# Mutating an antibody Fv against Blumeria CSEP0027

The target is CSEP0027, a putative effector protein from Blumeria.

Target sequence: MKLFTVASTIAAFSLLNQVDANAEYRCPGNTFTAHYIHTVAAYAWRIELYTHGEYPHVAQLAPQSSEHGPARQFPLLLASQIWQGGSYHHVVISNQARTVLEVYEWRNNTWEFCRGTNI

Starting Fv, with heavy (HC) and light (LC) chains each numbered sequentially: VH: QVQLVQSGAEVKKPGASVKVSCKASGYTFTYYLMNWMRQAPGQGLEWMGWIYPYEDKTTYADKFQGRVTFTLDTSISTAYMELSRLRSDDTAVYYCARDEESPVGDGIDYWGQGTLVTVSS VL: DVVMTQSPLSLPVTLGQPASISCRSSQSLSASPGLSLLHWYLQKPGQSPQLLIYLTSNRASGVPDRFSGSGSGTDFTLKISRVEAEDVGVYYCMQSRNRRFTFGQGTKLEIK

Co-folded model of the target and the binder:
Amino acid sequence: MKLFTVASTIAAFSLLNQVDANAEYRCPGNTFTAHYIHTVAAYAWRIELYTHGEYPHVAQLAPQSSEHGPARQFPLLLASQIWQGGSYHHVVISNQARTVLEVYEWRNNTWEFCRGTNI
Amino acid sequence: QVQLVQSGAEVKKPGASVKVSCKASGYTFTYYLMNWMRQAPGQGLEWMGWIYPYEDKTTYADKFQGRVTFTLDTSISTAYMELSRLRSDDTAVYYCARDEESPVGDGIDYWGQGTLVTVSS
Amino acid sequence: DVVMTQSPLSLPVTLGQPASISCRSSQSLSASPGLSLLHWYLQKPGQSPQLLIYLTSNRASGVPDRFSGSGSGTDFTLKISRVEAEDVGVYYCMQSRNRRFTFGQGTKLEIK
Repeated sequence: MKLFTVASTIAAFSLLNQVDANAEYRCPGNTFTAHYIHTVAAYAWRIELYTHGEYPHVAQLAPQSSEHGPARQFPLLLASQIWQGGSYHHVVISNQARTVLEVYEWRNNTWEFCRGTNI
Repeated sequence: QVQLVQSGAEVKKPGASVKVSCKASGYTFTYYLMNWMRQAPGQGLEWMGWIYPYEDKTTYADKFQGRVTFTLDTSISTAYMELSRLRSDDTAVYYCARDEESPVGDGIDYWGQGTLVTVSS
Repeated sequence: DVVMTQSPLSLPVTLGQPASISCRSSQSLSASPGLSLLHWYLQKPGQSPQLLIYLTSNRASGVPDRFSGSGSGTDFTLKISRVEAEDVGVYYCMQSRNRRFTFGQGTKLEIK
């Protein structure tokens, strides 16, 4: 009996968006775990654009890069839930691959950038 | 530099269709929504809808639903608007315009030069 | 649809004097967290419209600081502190709620 094993090298889909347990986004007034931020970004790319009022919303990363593709914006909640409507004071913007994520806090009538730590 | 260059003026009879092209340059075509507006002579602006090239997703204003179709040729960074069953009150300048989306927010930031469509018997 | 009403529709102004244009919406344009989804465009004679002010009060790139926007809810104002000859044209407000845009009727600004 001859048994041929053909080793197929299937290009493994890289999970490059795995999140460091210590990674955070630190806003002037609040802090979010990177896990929560990535969860919301994944949700925002899974559902159809503009099905929850203005969201998910087409957005641009700053600075814009053709390497990252287009972006989507979605609200964040302090209670770390998926926004379903109503008031919010934070948003995440991410490309589809979620290799770049930006978080903003609304303060003093402007969007302020939240600093990523260990991200 | 961002530019939107539209096809030339057209004269059509009632009942015909018209297809206006909008060629984009100076930015990544698939990243931005493309809006279509029109302006009848001596009148204000009217939004017709938008298309998102990345997902080939469209939204039409209710007034034009069933008469307008937006299409793309992404290989040449070009958007198209086709309006069918033309009437004399469809005589207008038709504009394409890019929609910039950001958390720090822009409106529609770049407009084509306009395409006059005249519908007359 | 959200109906946008501008006043005045015709605005003759003496060169160097201030001008003010009002825009009212049939529904509130307020959005969380404190935005108002109201924008201003200028269409100069023979030209395409150009973005002037976005989100009520933010000047688009290259727009002079003599242009300012204000308002909230349903009532909005565009002001020009000192009108110049290059400001002649038609001014439109536009609302962007739910990504379904509507424009005001336009305000034609002319030099007396």

Every structure and binding effect described here is a computational prediction rather than a measurement.

## HC p.Tyr54Leu, LC p.Pro33Asn and LC p.Arg97Leu

In the starting Fv, our first template, HC Tyr54 lies against target Trp45, Pro70 and Gln96, hydrogen-bonding to the last. LC Pro33 nestles among target Tyr88, His89, Trp106 and Trp111, and LC Arg97 grazes target Glu54.

Predicted affinity decreases sharply, and the template stays. The variant has no reliable pose to inspect. Placing a polar amide among aromatic rings may be costly, but the three effects cannot be separated.

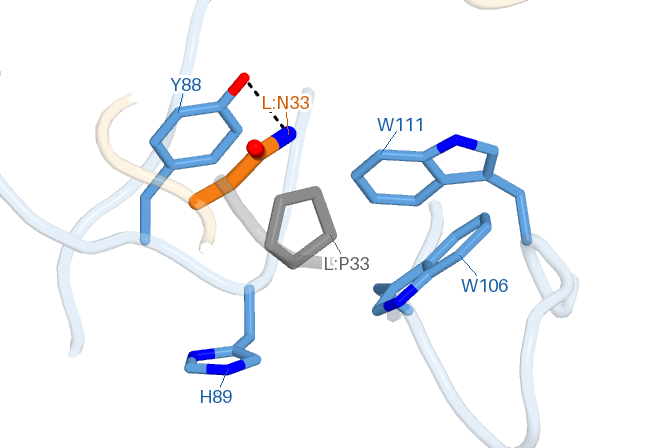
LC p.Pro33Asn beside target Tyr88, His89, Trp106 and Trp111, with the old side chain gray, the new one orange and target residues blue. The close-ups each come from a single predicted structure, whose polar contacts are dashed; a bond that most other predictions lack is treated as absent in the text.

## HC p.Asp99Glu and LC p.Leu35Met

HC Asp99, in CDR-H3, has no consistent target contact, while LC Leu35, in CDR-L1, rests on target Trp106.

The pair is expected to help, and both enter the template. HC Glu99 just reaches target Val58, and LC Met35 spreads across target Tyr88, Trp106 and Trp111. Flexible methionine plausibly suits these rings, though either mutation could supply the gain.

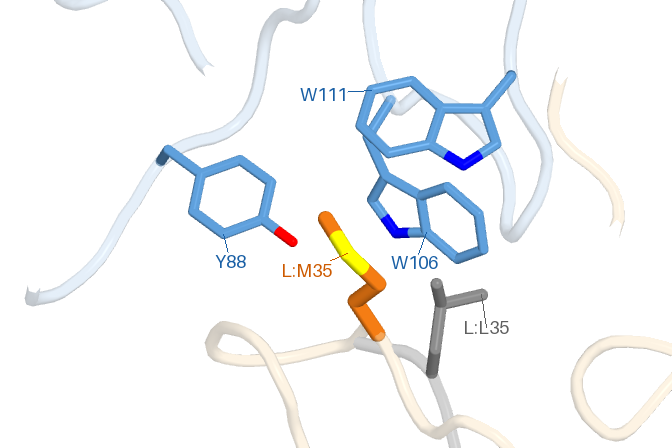
LC p.Leu35Met with target Tyr88, Trp106 and Trp111.

## HC p.Tyr31Val and HC p.Tyr32Leu

In CDR-H1, HC Tyr31 covers target Gly69 and Pro70 and hydrogen-bonds to target Gln60 and the Gly69 backbone. HC Tyr32 leans on that same glutamine.

Predicted affinity decreases, so the tyrosines stay. The aliphatic replacements keep the packing partners, but both hydrogen bonds disappear, suggesting that hydrophobic contact alone is insufficient here.

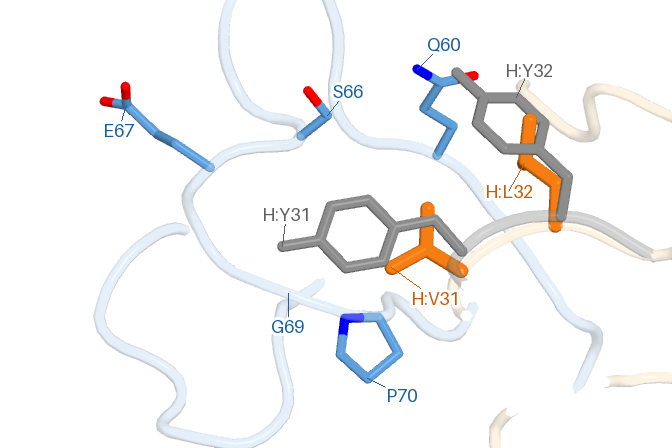
HC p.Tyr31Val and p.Tyr32Leu near target Gln60, Ser66, Gly69 and Pro70.

## HC p.Lys57Arg

HC Lys57, in CDR-H2, sits against target Leu49.

Arginine is expected to hurt and is not kept. It touches the same leucine, so the local contact explains little. The cost may lie in CDR-H3, where HC Val104 leaves target Trp111 and HC Asp106 loses its hydrogen bond to target His57.

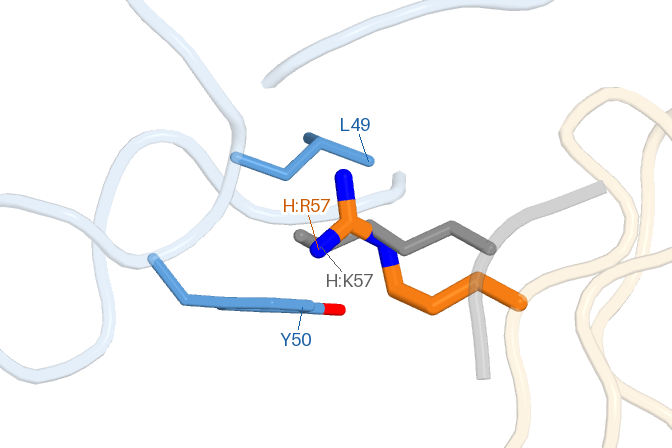
HC p.Lys57Arg beside target Leu49 and Tyr50.

## HC p.Glu99Ala

HC Glu99 makes only glancing contact with target Val58.

With alanine, predicted affinity decreases steeply, and glutamate stays. No dependable pose emerges. Since both aspartate and glutamate support a modelled complex, an acidic side chain here may help organize CDR-H3.

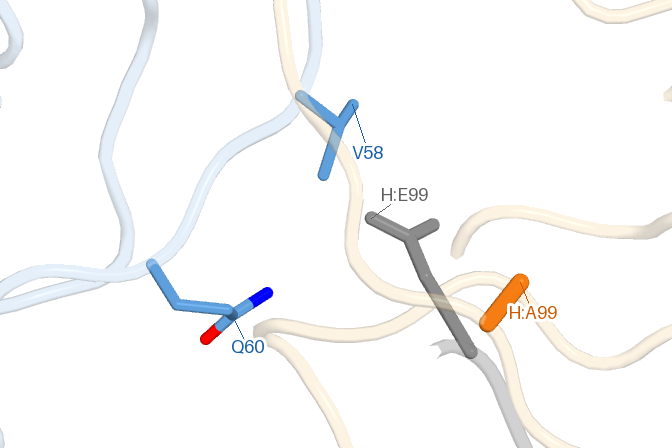
HC p.Glu99Ala laid onto the template's pose, with target Val58 and Gln60.

## HC p.Asp56Gly, LC p.Met35Leu and LC p.Asn98Gln

HC Asp56 has no lasting target contact, and LC Met35 spans target Tyr88, Trp106 and Trp111. LC Asn98, in CDR-L3, touches target Gly53 and bonds through its backbone to target Glu54.

Predicted affinity is essentially unchanged, and the template stands. HC Gly56 remains uninvolved, LC Leu35 keeps both tryptophans, and LC Gln98 only brushes Glu54. New backbone hydrogen bonds from HC Glu101 to target Gln60 may offset the losses.

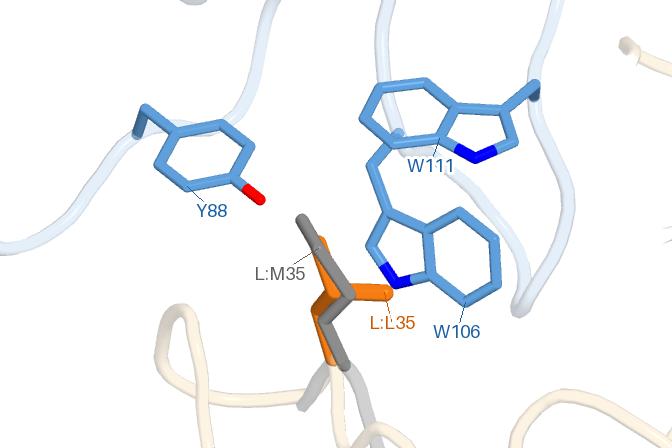
LC p.Met35Leu with target Tyr88, Trp106 and Trp111.

## LC p.Asn98Gly

This mutation removes the side chain of LC Asn98, the residue adjoining target Gly53 and Glu54.

The predicted effect is neutral, and asparagine is retained. Glycine gives up the Gly53 contact but keeps the backbone hydrogen bond to Glu54, so the asparagine side chain appears dispensable.

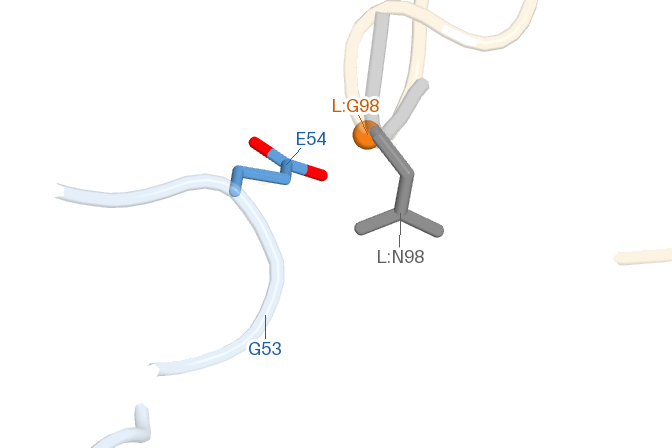
LC p.Asn98Gly next to target Gly53 and Glu54.

## HC p.Glu100Lys

HC Glu100, in CDR-H3, only skims target Gln60.

Reversing its charge increases predicted affinity, and this variant becomes the template. The lysine is equally peripheral, but HC Ser102 now meets target Ala59 and hydrogen-bonds with Gln60, while HC Val104 loses its packing against target Tyr104 and Trp111. The benefit is probably indirect, through loop conformation or electrostatics.

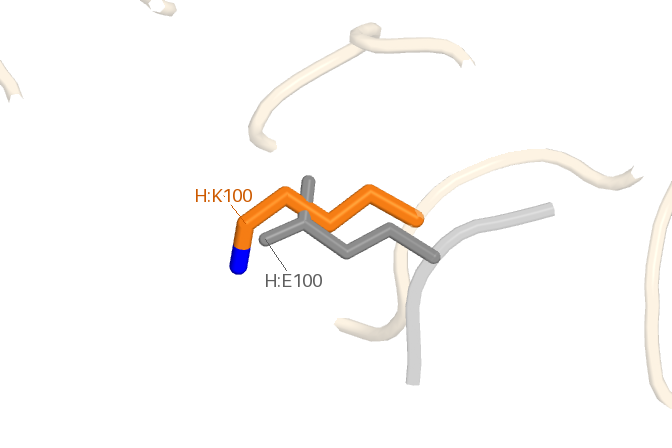
HC p.Glu100Lys, with no target residue near enough to draw.

## LC p.Ser32Pro, LC p.Met35Tyr and LC p.Asn98Gly

LC Ser32 touches target Tyr88 and hydrogen-bonds to its backbone. LC Met35 lies on target Trp106 and Trp111, and the LC Asn98 backbone bonds to target Glu54.

Together these mutations are expected to hurt, and none is kept. LC Pro32 still engages Tyr88, LC Tyr35 trades packing on Trp111 for a hydrogen bond, and LC Gly98 preserves its bond. Glycine alone is neutral on the earlier template, so suspicion falls on the CDR-L1 changes.

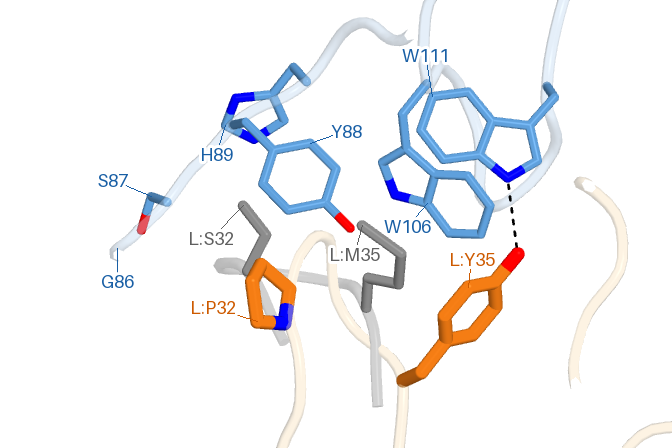
LC p.Ser32Pro and p.Met35Tyr near target Tyr88, His89, Trp106 and Trp111.

## LC p.Gly34Ile

LC Gly34 hydrogen-bonds through its backbone to target Trp106.

Predicted affinity decreases, and glycine stays. Isoleucine keeps the bond and adds packing on target His89 and Trp106, but LC Ser32 loses its bond to the target Tyr88 backbone. A branched residue may distort a loop that relies on glycine's flexibility.

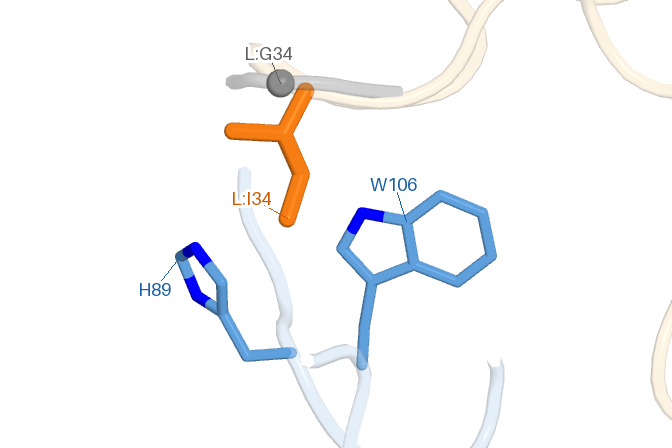
LC p.Gly34Ile beside target His89 and Trp106.

## HC p.Tyr31Arg

In this template HC Tyr31 lies over target Gly69 and Pro70, bonding to target Gln60 and the backbones of Ser66 and Gly69.

The swap is expected to hurt and is dropped. Arginine retains everything except the Gly69 hydrogen bond, while HC Ser102 loses a bond to Gln60. Valine also lacks the Gly69 bond, which suggests that tyrosine places its hydroxyl particularly well.

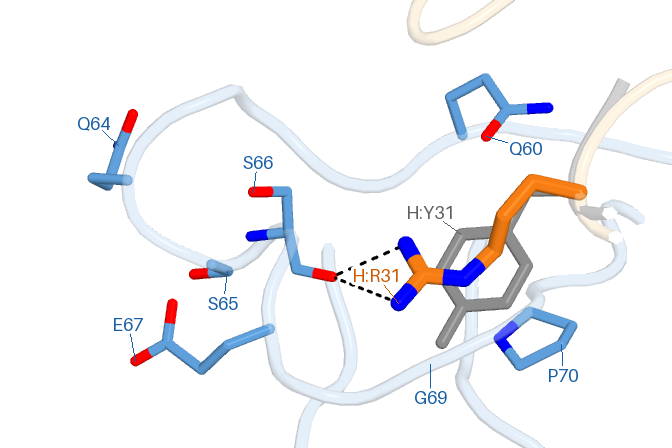
HC p.Tyr31Arg with target Gln60, Ser66, Gly69 and Pro70.

## HC p.Tyr32His, LC p.Met35Tyr and LC p.Asn98Gln

HC Tyr32 contacts target Gln60, LC Met35 covers target Trp106 and Trp111, and LC Asn98 bonds to target Glu54.

A large decrease in predicted affinity leaves the template in place. HC His32 hydrogen-bonds to Gln60 and LC Tyr35 keeps both tryptophans, but LC Gln98 disengages. HC Val104 also loses contacts with target His57 and Gln73, hinting at a wider disturbance.

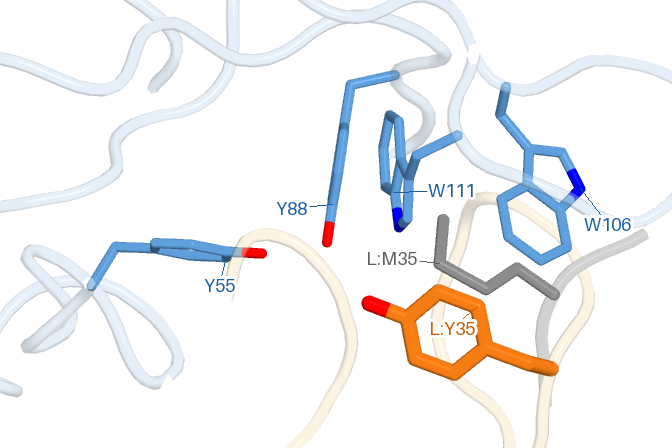
LC p.Met35Tyr among target Tyr55, Tyr88, Trp106 and Trp111.

## LC p.Met35Tyr and LC p.Asn98Gln

The same LC mutations, at residues touching the target tryptophans and Glu54, now come with HC Tyr32 intact.

Again predicted affinity decreases sharply, so the histidine is not needed for the loss, and the pair is discarded. LC Tyr35 adds a hydrogen bond to target Tyr88, but LC Gln98 disengages and HC Val104 loses the same contacts. Glutamine is tolerated in the earlier variant carrying LC Leu35, so the bulky tyrosine, alone or combined with it, is the likelier problem.

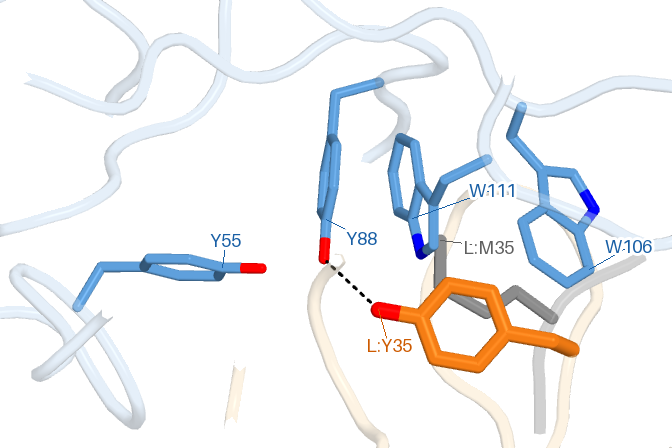
LC p.Met35Tyr with target Tyr55, Tyr88, Trp106 and Trp111.

## HC p.Glu55Asp

HC Glu55, in CDR-H2, rests on target Leu49 and forms a salt bridge with target Arg72.

Shortening it is expected to hurt badly, and glutamate remains. Aspartate hardly reaches Leu49 and loses the salt bridge, while HC Val104 lets go of target His57 and Gln73. With charge conserved, reach seems to be what matters.

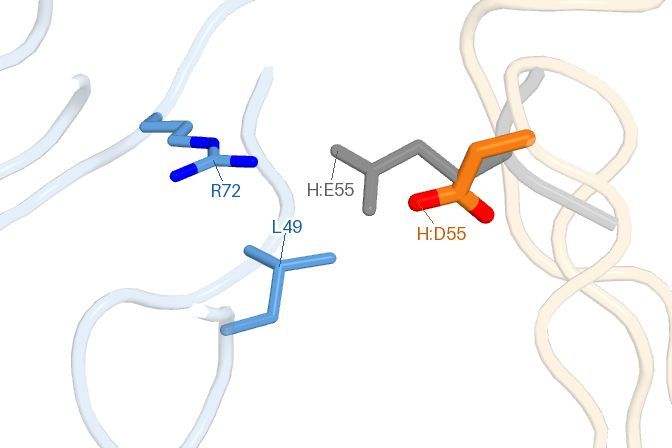
HC p.Glu55Asp beside target Leu49 and Arg72.

## HC p.Gly105Ser, HC p.Ile108Leu and LC p.Leu37Phe

HC Gly105 and Ile108, in CDR-H3, make no persistent target contact. LC Leu37, in CDR-L1, lies against target Glu54.

Predicted affinity increases, and all three join the template. The new HC residues still do not engage, and LC Phe37 only grazes target Glu54 and Tyr88. However, HC Glu101 gains packing on target His57 and backbone hydrogen bonds with Gln60, as HC Ser102 gives up some contacts. CDR-H3 may be better seated, though no single mutation can be credited.

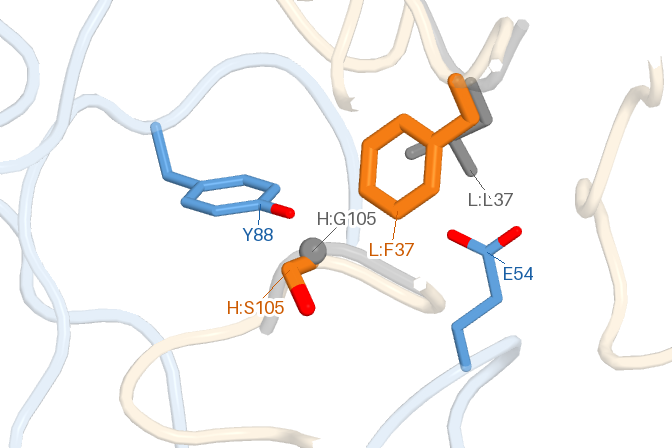
LC p.Leu37Phe and HC p.Gly105Ser with target Glu54 and Tyr88.

## HC p.Tyr54Thr

HC Tyr54, in CDR-H2, touches target Pro70 and hydrogen-bonds to target Gln96.

Predicted affinity holds about level, and the template is kept. Threonine loses the bond and scarcely meets Pro70, while bonding to target Gln60 shifts from HC Glu101 toward HC Ser102. Either the ring contributes little or that shift compensates.

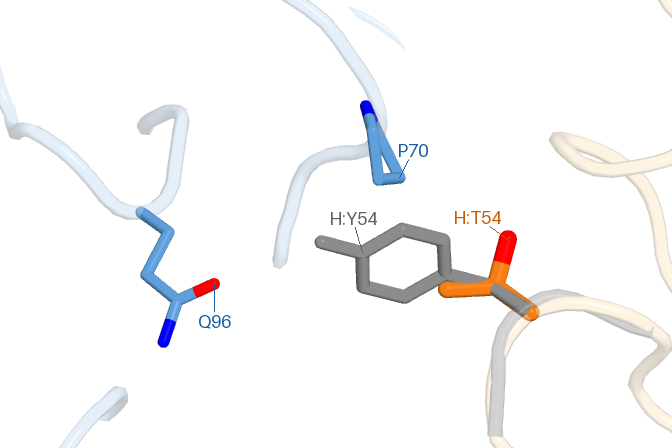
HC p.Tyr54Thr near target Pro70 and Gln96.

## The resulting Fv and what the target favors

The best design carries HC p.Asp99Glu, p.Glu100Lys, p.Gly105Ser and p.Ile108Leu, with LC p.Leu35Met and p.Leu37Phe. Its predicted affinity is far above that of the starting Fv, and its interface is modelled with confidence.

Final sequence: VH: QVQLVQSGAEVKKPGASVKVSCKASGYTFTYYLMNWMRQAPGQGLEWMGWIYPYEDKTTYADKFQGRVTFTLDTSISTAYMELSRLRSDDTAVYYCAREKESPVSDGLDYWGQGTLVTVSS VL: DVVMTQSPLSLPVTLGQPASISCRSSQSLSASPGMSFLHWYLQKPGQSPQLLIYLTSNRASGVPDRFSGSGSGTDFTLKISRVEAEDVGVYYCMQSRNRRFTFGQGTKLEIK

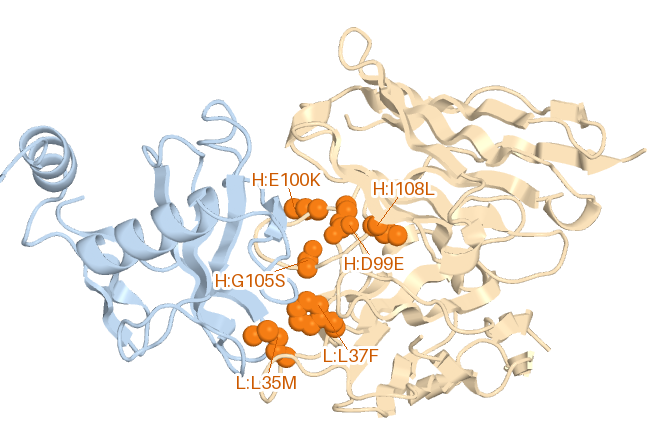
The final complex, with the target pale blue, the binder pale orange and side chains that differ from the start as orange spheres.

The predictions favor tyrosine at HC 31 against target Gly69 and Pro70, and glutamate at HC 55, long enough to reach target Arg72. Around target Tyr88, Trp106 and Trp111, they favor glycine at LC 34 and a nonaromatic hydrophobic residue, methionine or perhaps leucine, at LC 35. At LC 98, asparagine and glycine both preserve the backbone bond to target Glu54.

In CDR-H3, HC Glu101 and Ser102 hold target Gln60, HC Pro103 lies on target Tyr104 and Trp111, and HC Val104 meets target Tyr55, His57 and Gln73. These binder positions are not mutated, but their neighbors matter despite little contact: the models favor an acid at HC 99, lysine at HC 100, and HC Ser105 and Leu108 together with LC Phe37.

The predictions argue against alanine at HC 99, aspartate at HC 55, arginine at HC 31 or 57, isoleucine at LC 34, and combinations carrying tyrosine at LC 35.